The target is a restriction endonuclease S subunit from Prevotellaceae.

Target sequence: MIVADFRFAYNPARINVGSIAMYTGEKPCMISSLYVCFKTTKEVNNEWLMQLLKTPKMNYYYNVNGEGGVRVYLFYPNFARIRMSIPKIEEQKKIAKLLNLIDERIATQSKIIEDLKKLKSAIVEKVFCSPNQEYPMCRIEGFEQALSTYKMSDFSSRIATKNKDSKCSLVLTIAAQYGLVNRVFSSLYQI

Starting sequence of the 64-residue minibinder: SKAIADVAEMIELMFELFPFTDEQRRQTREAFARAVKTAKETGDEQNGLLTPEVMGLLQKVVNS

In silico complex, binder last:
């Protein structure tokens, strides 16, 4: 079990089907050493990064940087060298806030879920760069600078600390639609 | 309510991100105000705020 000083975890055998999530809790937690865990630097807003990592554009890079035939396996060194264009932290926060507000509406408004998903998909297409782009299609008002390009390893570090003294009792797993969930309740989140 | 405040913030962030004209912003704010009034009258503030009228106005600019 890996004990939390991480904010992110992914299943390297399942990242291309959505097995990547962010820990938002405050309690010490642990997760199976099956998962690759990492944390970020202050230049990256974690909510913005979580939104980016779940995009179809990023999923393409998981597939092309993964190894194996039928089942793609994304080793950390290959994940760590993936490049992305990153705006200034204040723009990241506004984009993340917008996308999270839309996600909250998707979770609560059954009648317009399909329209909200389409709206979110259109926004995501326009605010996250394709590879080798430094200008997304749309910018928050007041932000005009080219985005800076970094590797994942430029702003994140792998965490592999073990639960030596059983000091952490909260055990998590990843449910693709719901993120990190308590393993005791994971059967409630069947996909 | 929190739902009203959240949707209002979502709309204003959309105005910062996409090239809404002043008329489109006015129309969208007015449509939202009508949605809020109806949602309060019907007791559906959680699910009634993003009406077809509001969504259509947002999607029109996003998809243009």
């Amino acid at each position: 079990m890996i004990v939390a000083d991480f904010r992110f975890a992914y299943n390297p055998a399942r990242i291309n089907v959505g097995s990547i999530a962010m820990y938002t809790g405050e309690k010490p937690c642990m997760i199976s050493s099956l998962y690759v865990c990492f944390k970020t630097t202050k230049e990256v807003n974690n909510e913005w990064l979580m939104q980016l990592l779940k995009t179809p554009k990023m999923n393409y890079y998981y597939n092309v940087n993964g190894e194996g035939g039928v089942r793609v396996y994304l080793f950390y060194p290959n994940f760590a060298r993936i490049r992305m264009s990153i705006p200034k932290i204040e723009e990241q926060k506004k984009i993340a806030k917008l996308l999270n507000l839309i996600d909250e509406r998707i979770a609560t408004q059954s009648k317009i879920i399909e329209d909200l998903k389409k709206l979110k998909s259109a926004i995501v297409e326009k605010v996250f760069c394709s590879p080798n782009q430094e200008y997304p299609m749309c910018r928050i008002e007041g932000f005009e600078q080219a985005l800076s390009t970094y590797k994942m390893s430029d702003f994140s570090s792998r965490i592999a600390t073990k639960n030596k003294d059983s000091k952490c009792s909260l055990v998590l797993t990843i449910a693709a639609q719901y993120g990190l969930v308590n393993r005791v309740f994971s059967s409630l989140y069947q996909i | 309510s929190k739902a009203i405040a959240d949707v209002a913030e979502m709309i204003e962030l959309m105005f910062e991100l996409f090239p809404f004209t002043d008329e489109q912003r006015r129309q969208t704010r007015e449509a939202f105000a009508r949605a809020v009034k109806t949602a309060k009258e019907t007791g559906d503030e959680q699910n009634g705020l993003l009406t077809p009228e509001v969504m259509g106005l947002l999607q029109k600019v996003v998809n243009s």

The site spans helices and loops from Lys94 to Glu141, mixing hydrophobic and charged side chains. Below, residues numbered up to 64 are the binder's, and higher numbers are the target's. All structures and binding outcomes here come from computation, not experiment. Each round mutates the template, the best design so far, and is compared with it.

## Round 1: N63Q

Asn63, in helix 3, grazes Ala122 and Lys126. Is N63Q predicted to leave the target bound more firmly?

No, about as firmly, and the template stays. Gln63 makes no lasting contact, suggesting a peripheral position.

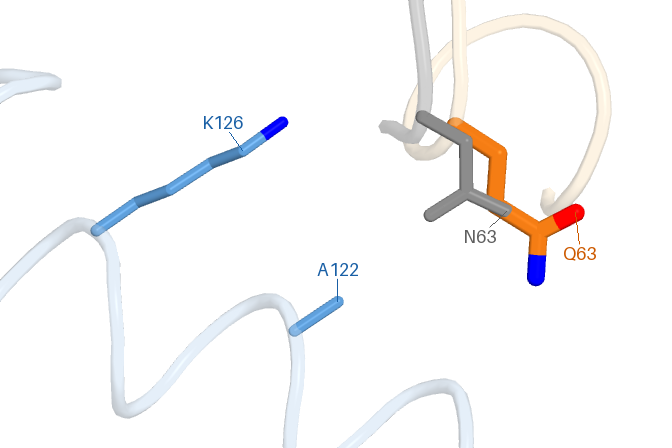
N63Q beside Ala122 and Lys126, with the old side chain gray, the new one orange and target residues blue. Each close-up shows one of several predicted models, with close polar atoms joined by dashes; the text counts only contacts that most of the models share.

## Round 2: E16K and F18N

Glu16, in helix 1, salt-bridges Lys94, touches Ile140 and shares a backbone hydrogen bond with Glu141. Loop residue Phe18 rests against Ile123, Lys126 and Cys138. Does E16K with F18N weaken or strengthen the predicted association?

It weakens it, and the template stays. The variant cannot be placed reliably. Repulsion from Lys94 or loss of the aromatic ring could be responsible.

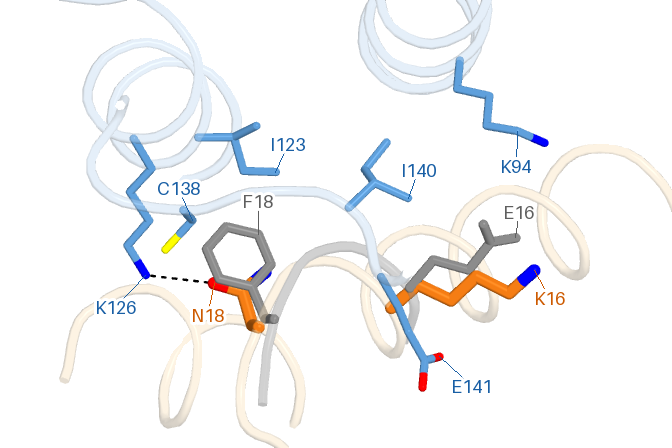
E16K and F18N with target Lys94, Ile123, Lys126 and Cys138.

## Round 3: L17D and Q59K

Leu17, in helix 1, nestles against Val127, Cys138, Arg139 and Ile140. Gln59, in helix 3, hydrogen-bonds to Asp115's backbone. What is the computed verdict on L17D with Q59K?

Unfavorable: predicted binding is weaker, and neither is kept. The pose is uncertain, but burying aspartate among hydrophobic neighbors is plausibly costly. Q59K may also contribute.

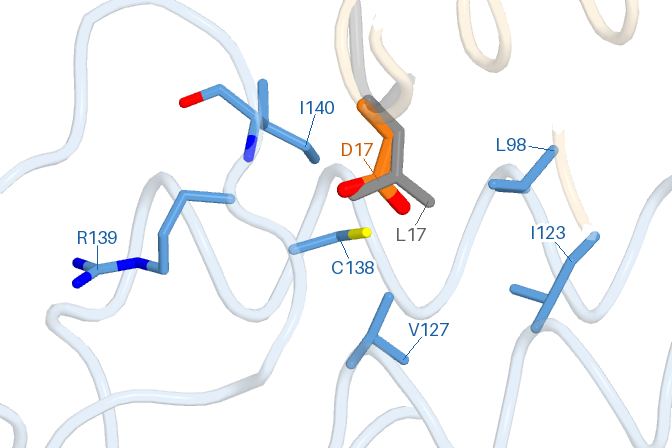
L17D with target Val127, Cys138, Arg139 and Ile140.

## Round 4: M10R and L17E

Met10, in helix 1, lies against Leu101 and Ile102, while Leu17 meets the Val127 patch. If M10R and L17E are made, does predicted binding suffer?

Yes, severely, and both are dropped. No trustworthy pose emerges, probably because charges replace hydrophobic contacts.

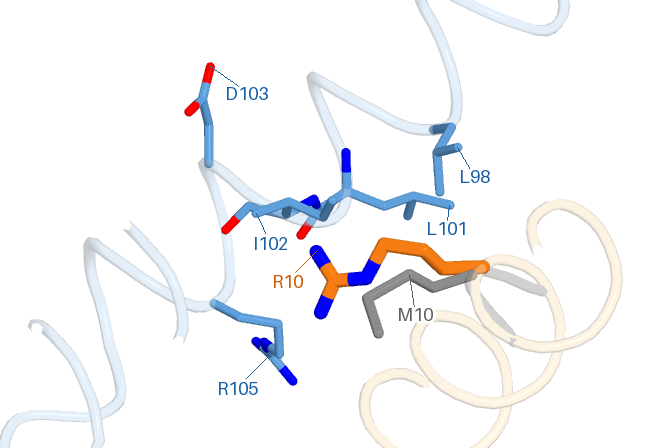
M10R laid onto the template's pose, with target Leu101 and Ile102.

## Round 5: Q46E

Loop residue Gln46 only brushes Arg105, Thr108 and Gln109. Is Q46E worth pursuing for predicted binding?

Yes, it is predicted to bind better and becomes the template. Glu46 salt-bridges Arg105 and also hydrogen-bonds to it through the binder's backbone. Glutamate and glutamine are similar in size, so charge is the likely reason.

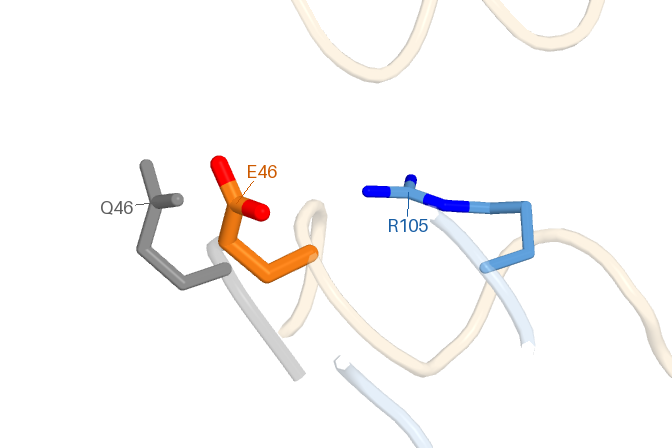
Q46E with target Arg105.

## Round 6: M14F and T38A

Met14, in helix 1, touches Leu98, while Thr38, in helix 2, has no consistent target partner. Does M14F with T38A give a firmer modelled hold?

No, a looser one, and neither is kept. Phe14 reaches Leu98, Ile102 and Ile123, and Ala38 remains unengaged. The broader contacts do not explain the loss.

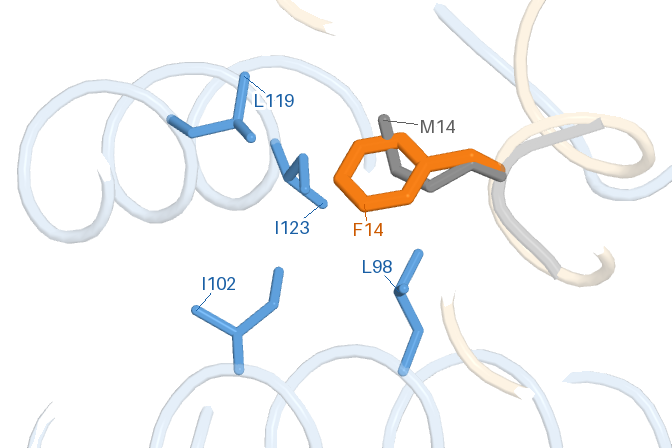
M14F with target Leu98, Ile102 and Ile123, the old binder laid onto the new pose.

## Round 7: M55L

Met55, in helix 3, has no persistent target contact in this template. Does M55L weaken or strengthen the modelled association?

It weakens it, so methionine stays. Leu55 meets Ile112 and Leu116, and Gln59 gains contact with Leu119, leaving the decline unexplained.

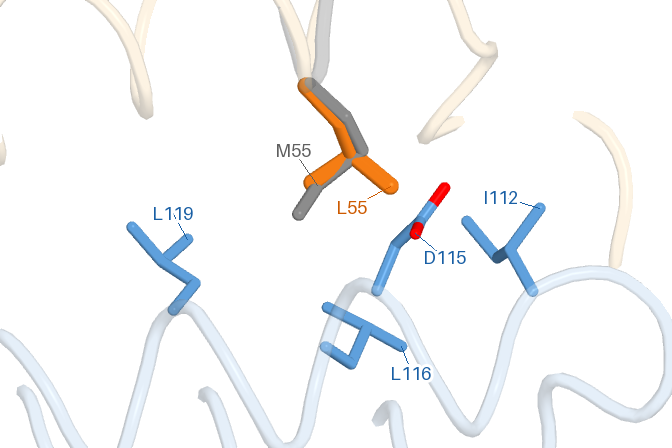
M55L with target Ile112 and Leu116, the old binder laid onto the new pose.

## Round 8: R25K

Arg25, in helix 2, makes no lasting target contact. What is the computed verdict on R25K?

Indifferent: predicted binding hardly changes, and the template stays. Lys25 is equally unengaged, so this charge-preserving swap probably goes unfelt at the interface.

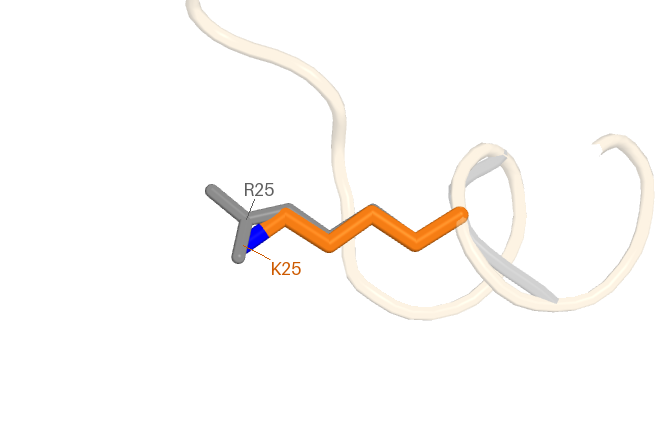
R25K, the old binder laid onto the new pose, with no target residue near enough to draw.

## Round 9: D6E and N47D

Asp6, in helix 1, touches Leu101 near the like-charged Glu104. Loop residue Asn47 skims Thr108 and Gln109. If D6E and N47D are made, does predicted binding suffer?

No, it improves greatly, and both enter the template. Glu6 keeps its neighbors and adds a salt bridge to Arg105, while Asp47 hydrogen-bonds to Ser110's side chain and backbone. Glutamate's longer reach and aspartate's strength as an acceptor may both help, but their shares cannot be separated.

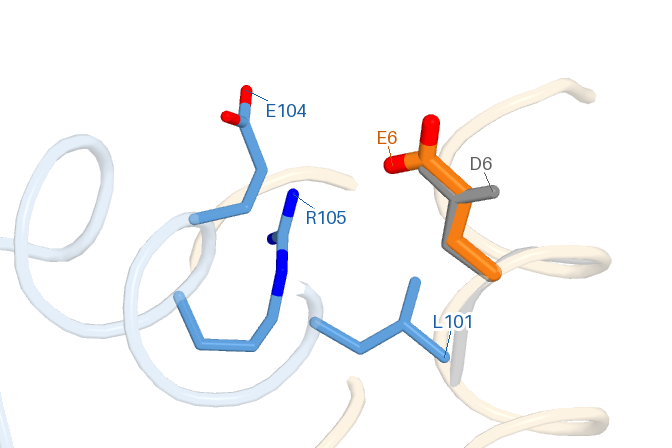
D6E with target Leu101, Glu104 and Arg105, the old binder laid onto the new pose.

## Round 10: F18L and D47N

Phe18 contacts Ile123, Lys126 and Cys138, and Asp47 bonds to Ser110. Is F18L with D47N worth pursuing for predicted binding?

No, it is predicted to bind far worse and is discarded. Leu18 retains only Lys126, and Asn47 trades Ser110 for a backbone hydrogen bond to Gln109. Other contacts shift, including Met14 from Ile123 to Leu119. Losing either the ring or the carboxylate could account for the drop.

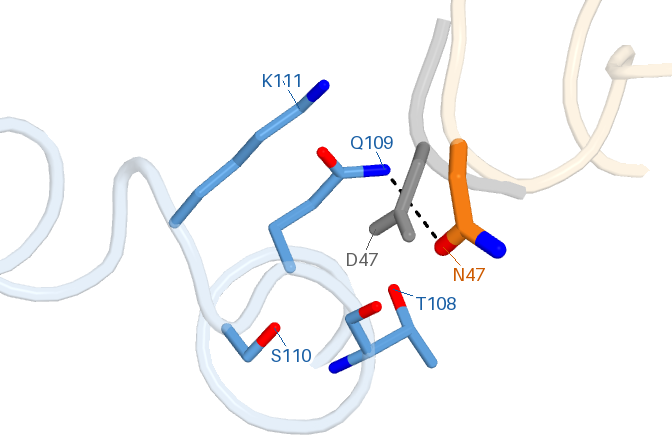
D47N with target Gln109 and Ser110.

## Round 11: M55L

In the current template, Met55 lies against Ile112, Asp115, Leu116 and Leu119. Is M55L now predicted to grip the target more firmly?

No, far less firmly, so methionine remains. Leu55 keeps only Ile112 and Asp115, and packing is lost between Val7 and Arg105 and between Glu16 and Lys94. Flexible methionine may fit here better than branched leucine, although round 7's contacts do not show this.

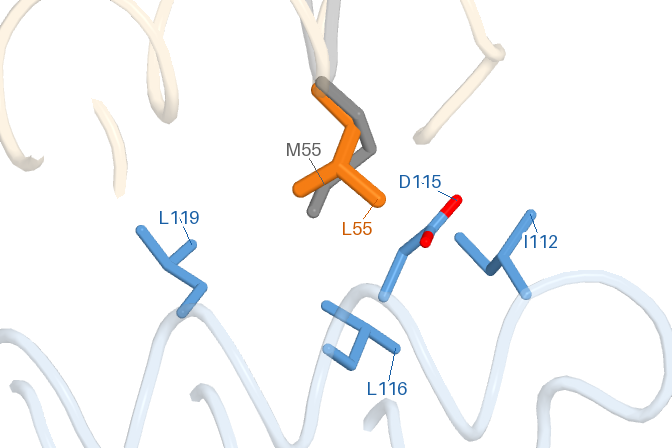
M55L with target Ile112, Asp115, Leu116 and Leu119.

## Round 12: E6Q and M14R

Glu6 touches Leu101 and pairs with Arg105, while Met14 meets Leu98 and Ile123. Does E6Q with M14R weaken or strengthen the predicted association?

It weakens it sharply, and neither is kept. The binder's placement is unresolved. A lost salt bridge and a charge on the hydrophobic face are both plausible causes.

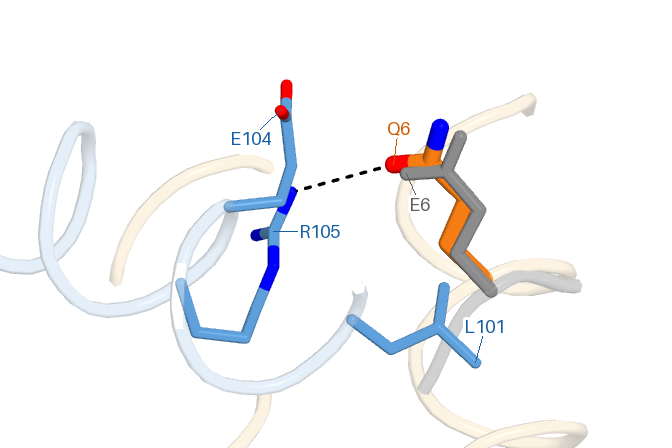
E6Q with target Leu101, Glu104 and Arg105.

## Round 13: L13W and L50M

Leu13, in helix 1, sits among Lys94, Lys97 and Leu98, and loop residue Leu50 leans on Arg105. What is the computed verdict on L13W with L50M?

Unfavorable: predicted binding is much weaker, and the template stays. No dependable pose is found. Tryptophan may be too bulky, though L50M could share the blame.

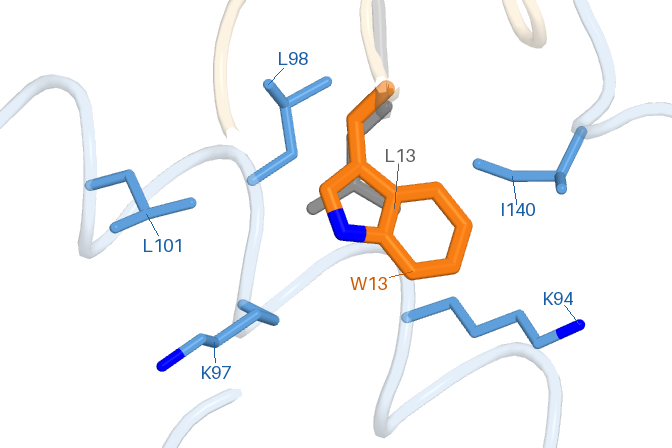
L13W with target Lys94, Lys97 and Leu98.

## Round 14: E9R and E46D

Glu9, in helix 1, touches Lys97 and Leu101, and Glu46 pairs with Arg105. If E9R and E46D are made, does predicted binding suffer?

Yes, heavily, and both are dropped. The new contacts are uncertain, but Arg9 might repel Lys97, and the shorter Asp46 might miss Arg105.

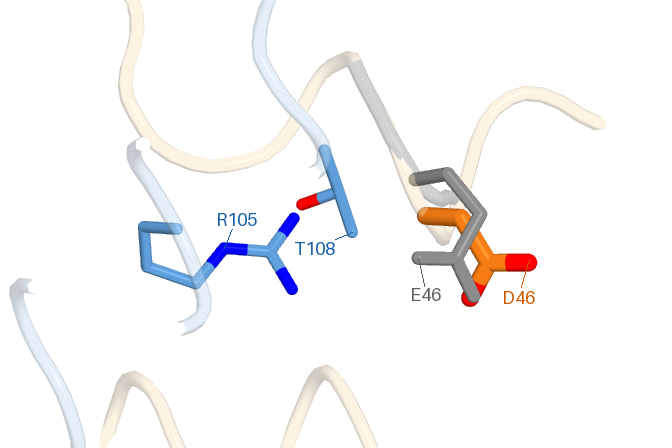
E46D with target Arg105 and Thr108.

## Round 15: M10F and D47G

Met10 contacts Leu101 and Ile102, and Asp47 bonds to Ser110. Is M10F with D47G worth pursuing for predicted binding?

No, it is expected to bind far worse and is set aside. Phe10 adds Leu98 to its contacts, Gly47 makes only a backbone hydrogen bond to Gln109, and Glu46 loses its salt bridge. A loosened polar loop is one explanation, and crowding by phenylalanine is another.

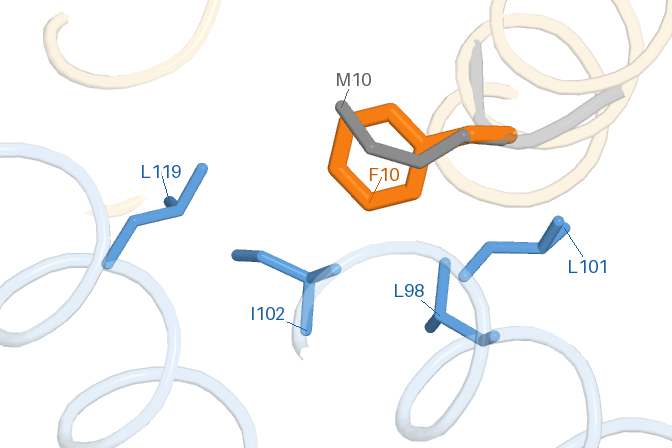
M10F with target Leu98, Leu101 and Ile102.

## Round 16: A3P and K40E

Ala3, early in helix 1, grazes Arg105, and Lys40, in helix 2, has no regular target partner. Does A3P with K40E give a firmer modelled hold?

Yes, and both join the template. Pro3 still only grazes Arg105 and Glu40 stays unengaged, but Asp47 gains a hydrogen bond to Lys111's backbone. The benefit appears indirect and cannot be assigned to either mutation.

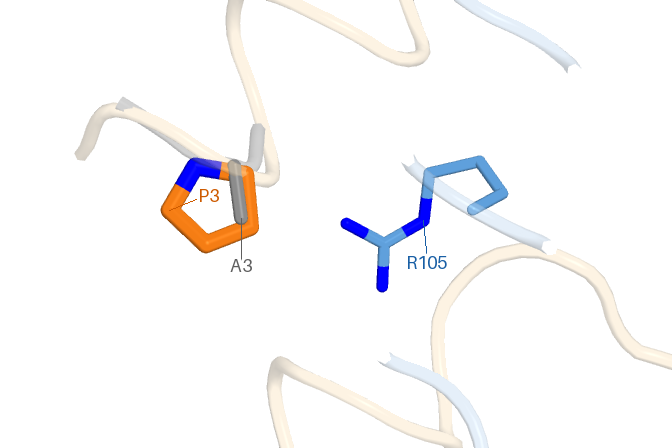
A3P with target Arg105.

## The final design

The best design comes from round 16 and carries A3P, D6E, K40E, Q46E and N47D. It is predicted to bind far better than the start, with a confidently modelled interface.

Final sequence: SKPIAEVAEMIELMFELFPFTDEQRRQTREAFARAVKTAEETGDEEDGLLTPEVMGLLQKVVNS

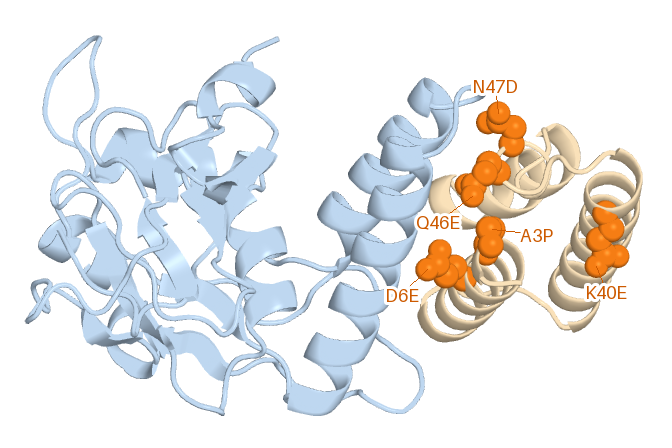
The final complex, with the target pale blue, the binder pale orange and side chains that differ from the start as orange spheres.

## What this target wants

The predictions favor a hydrophobic face of Met10, Leu13, Met14, Leu17 and Phe18 against the target's Leu98, Leu101, Ile102, Ile123 and Val127. Beside it, Met55 covers Ile112, Leu116 and Leu119, and Glu16 pairs with Lys94.

They also favor acids near Arg105 and the following target loop: glutamate at 46 for a salt bridge, and aspartate at 47 for hydrogen bonds to Ser110 and Lys111. Glu6 may help too, although its salt bridge is absent from the final model.

Leucine at 55 is disfavored on its own. The other cautions rest on paired mutations and are less certain: the predictions argue against charges at 10, 14 and 17, large aromatics at 10, 13 and 14, positive residues at 9 and 16, a shorter acid at 46, and giving up Phe18 or Asp47.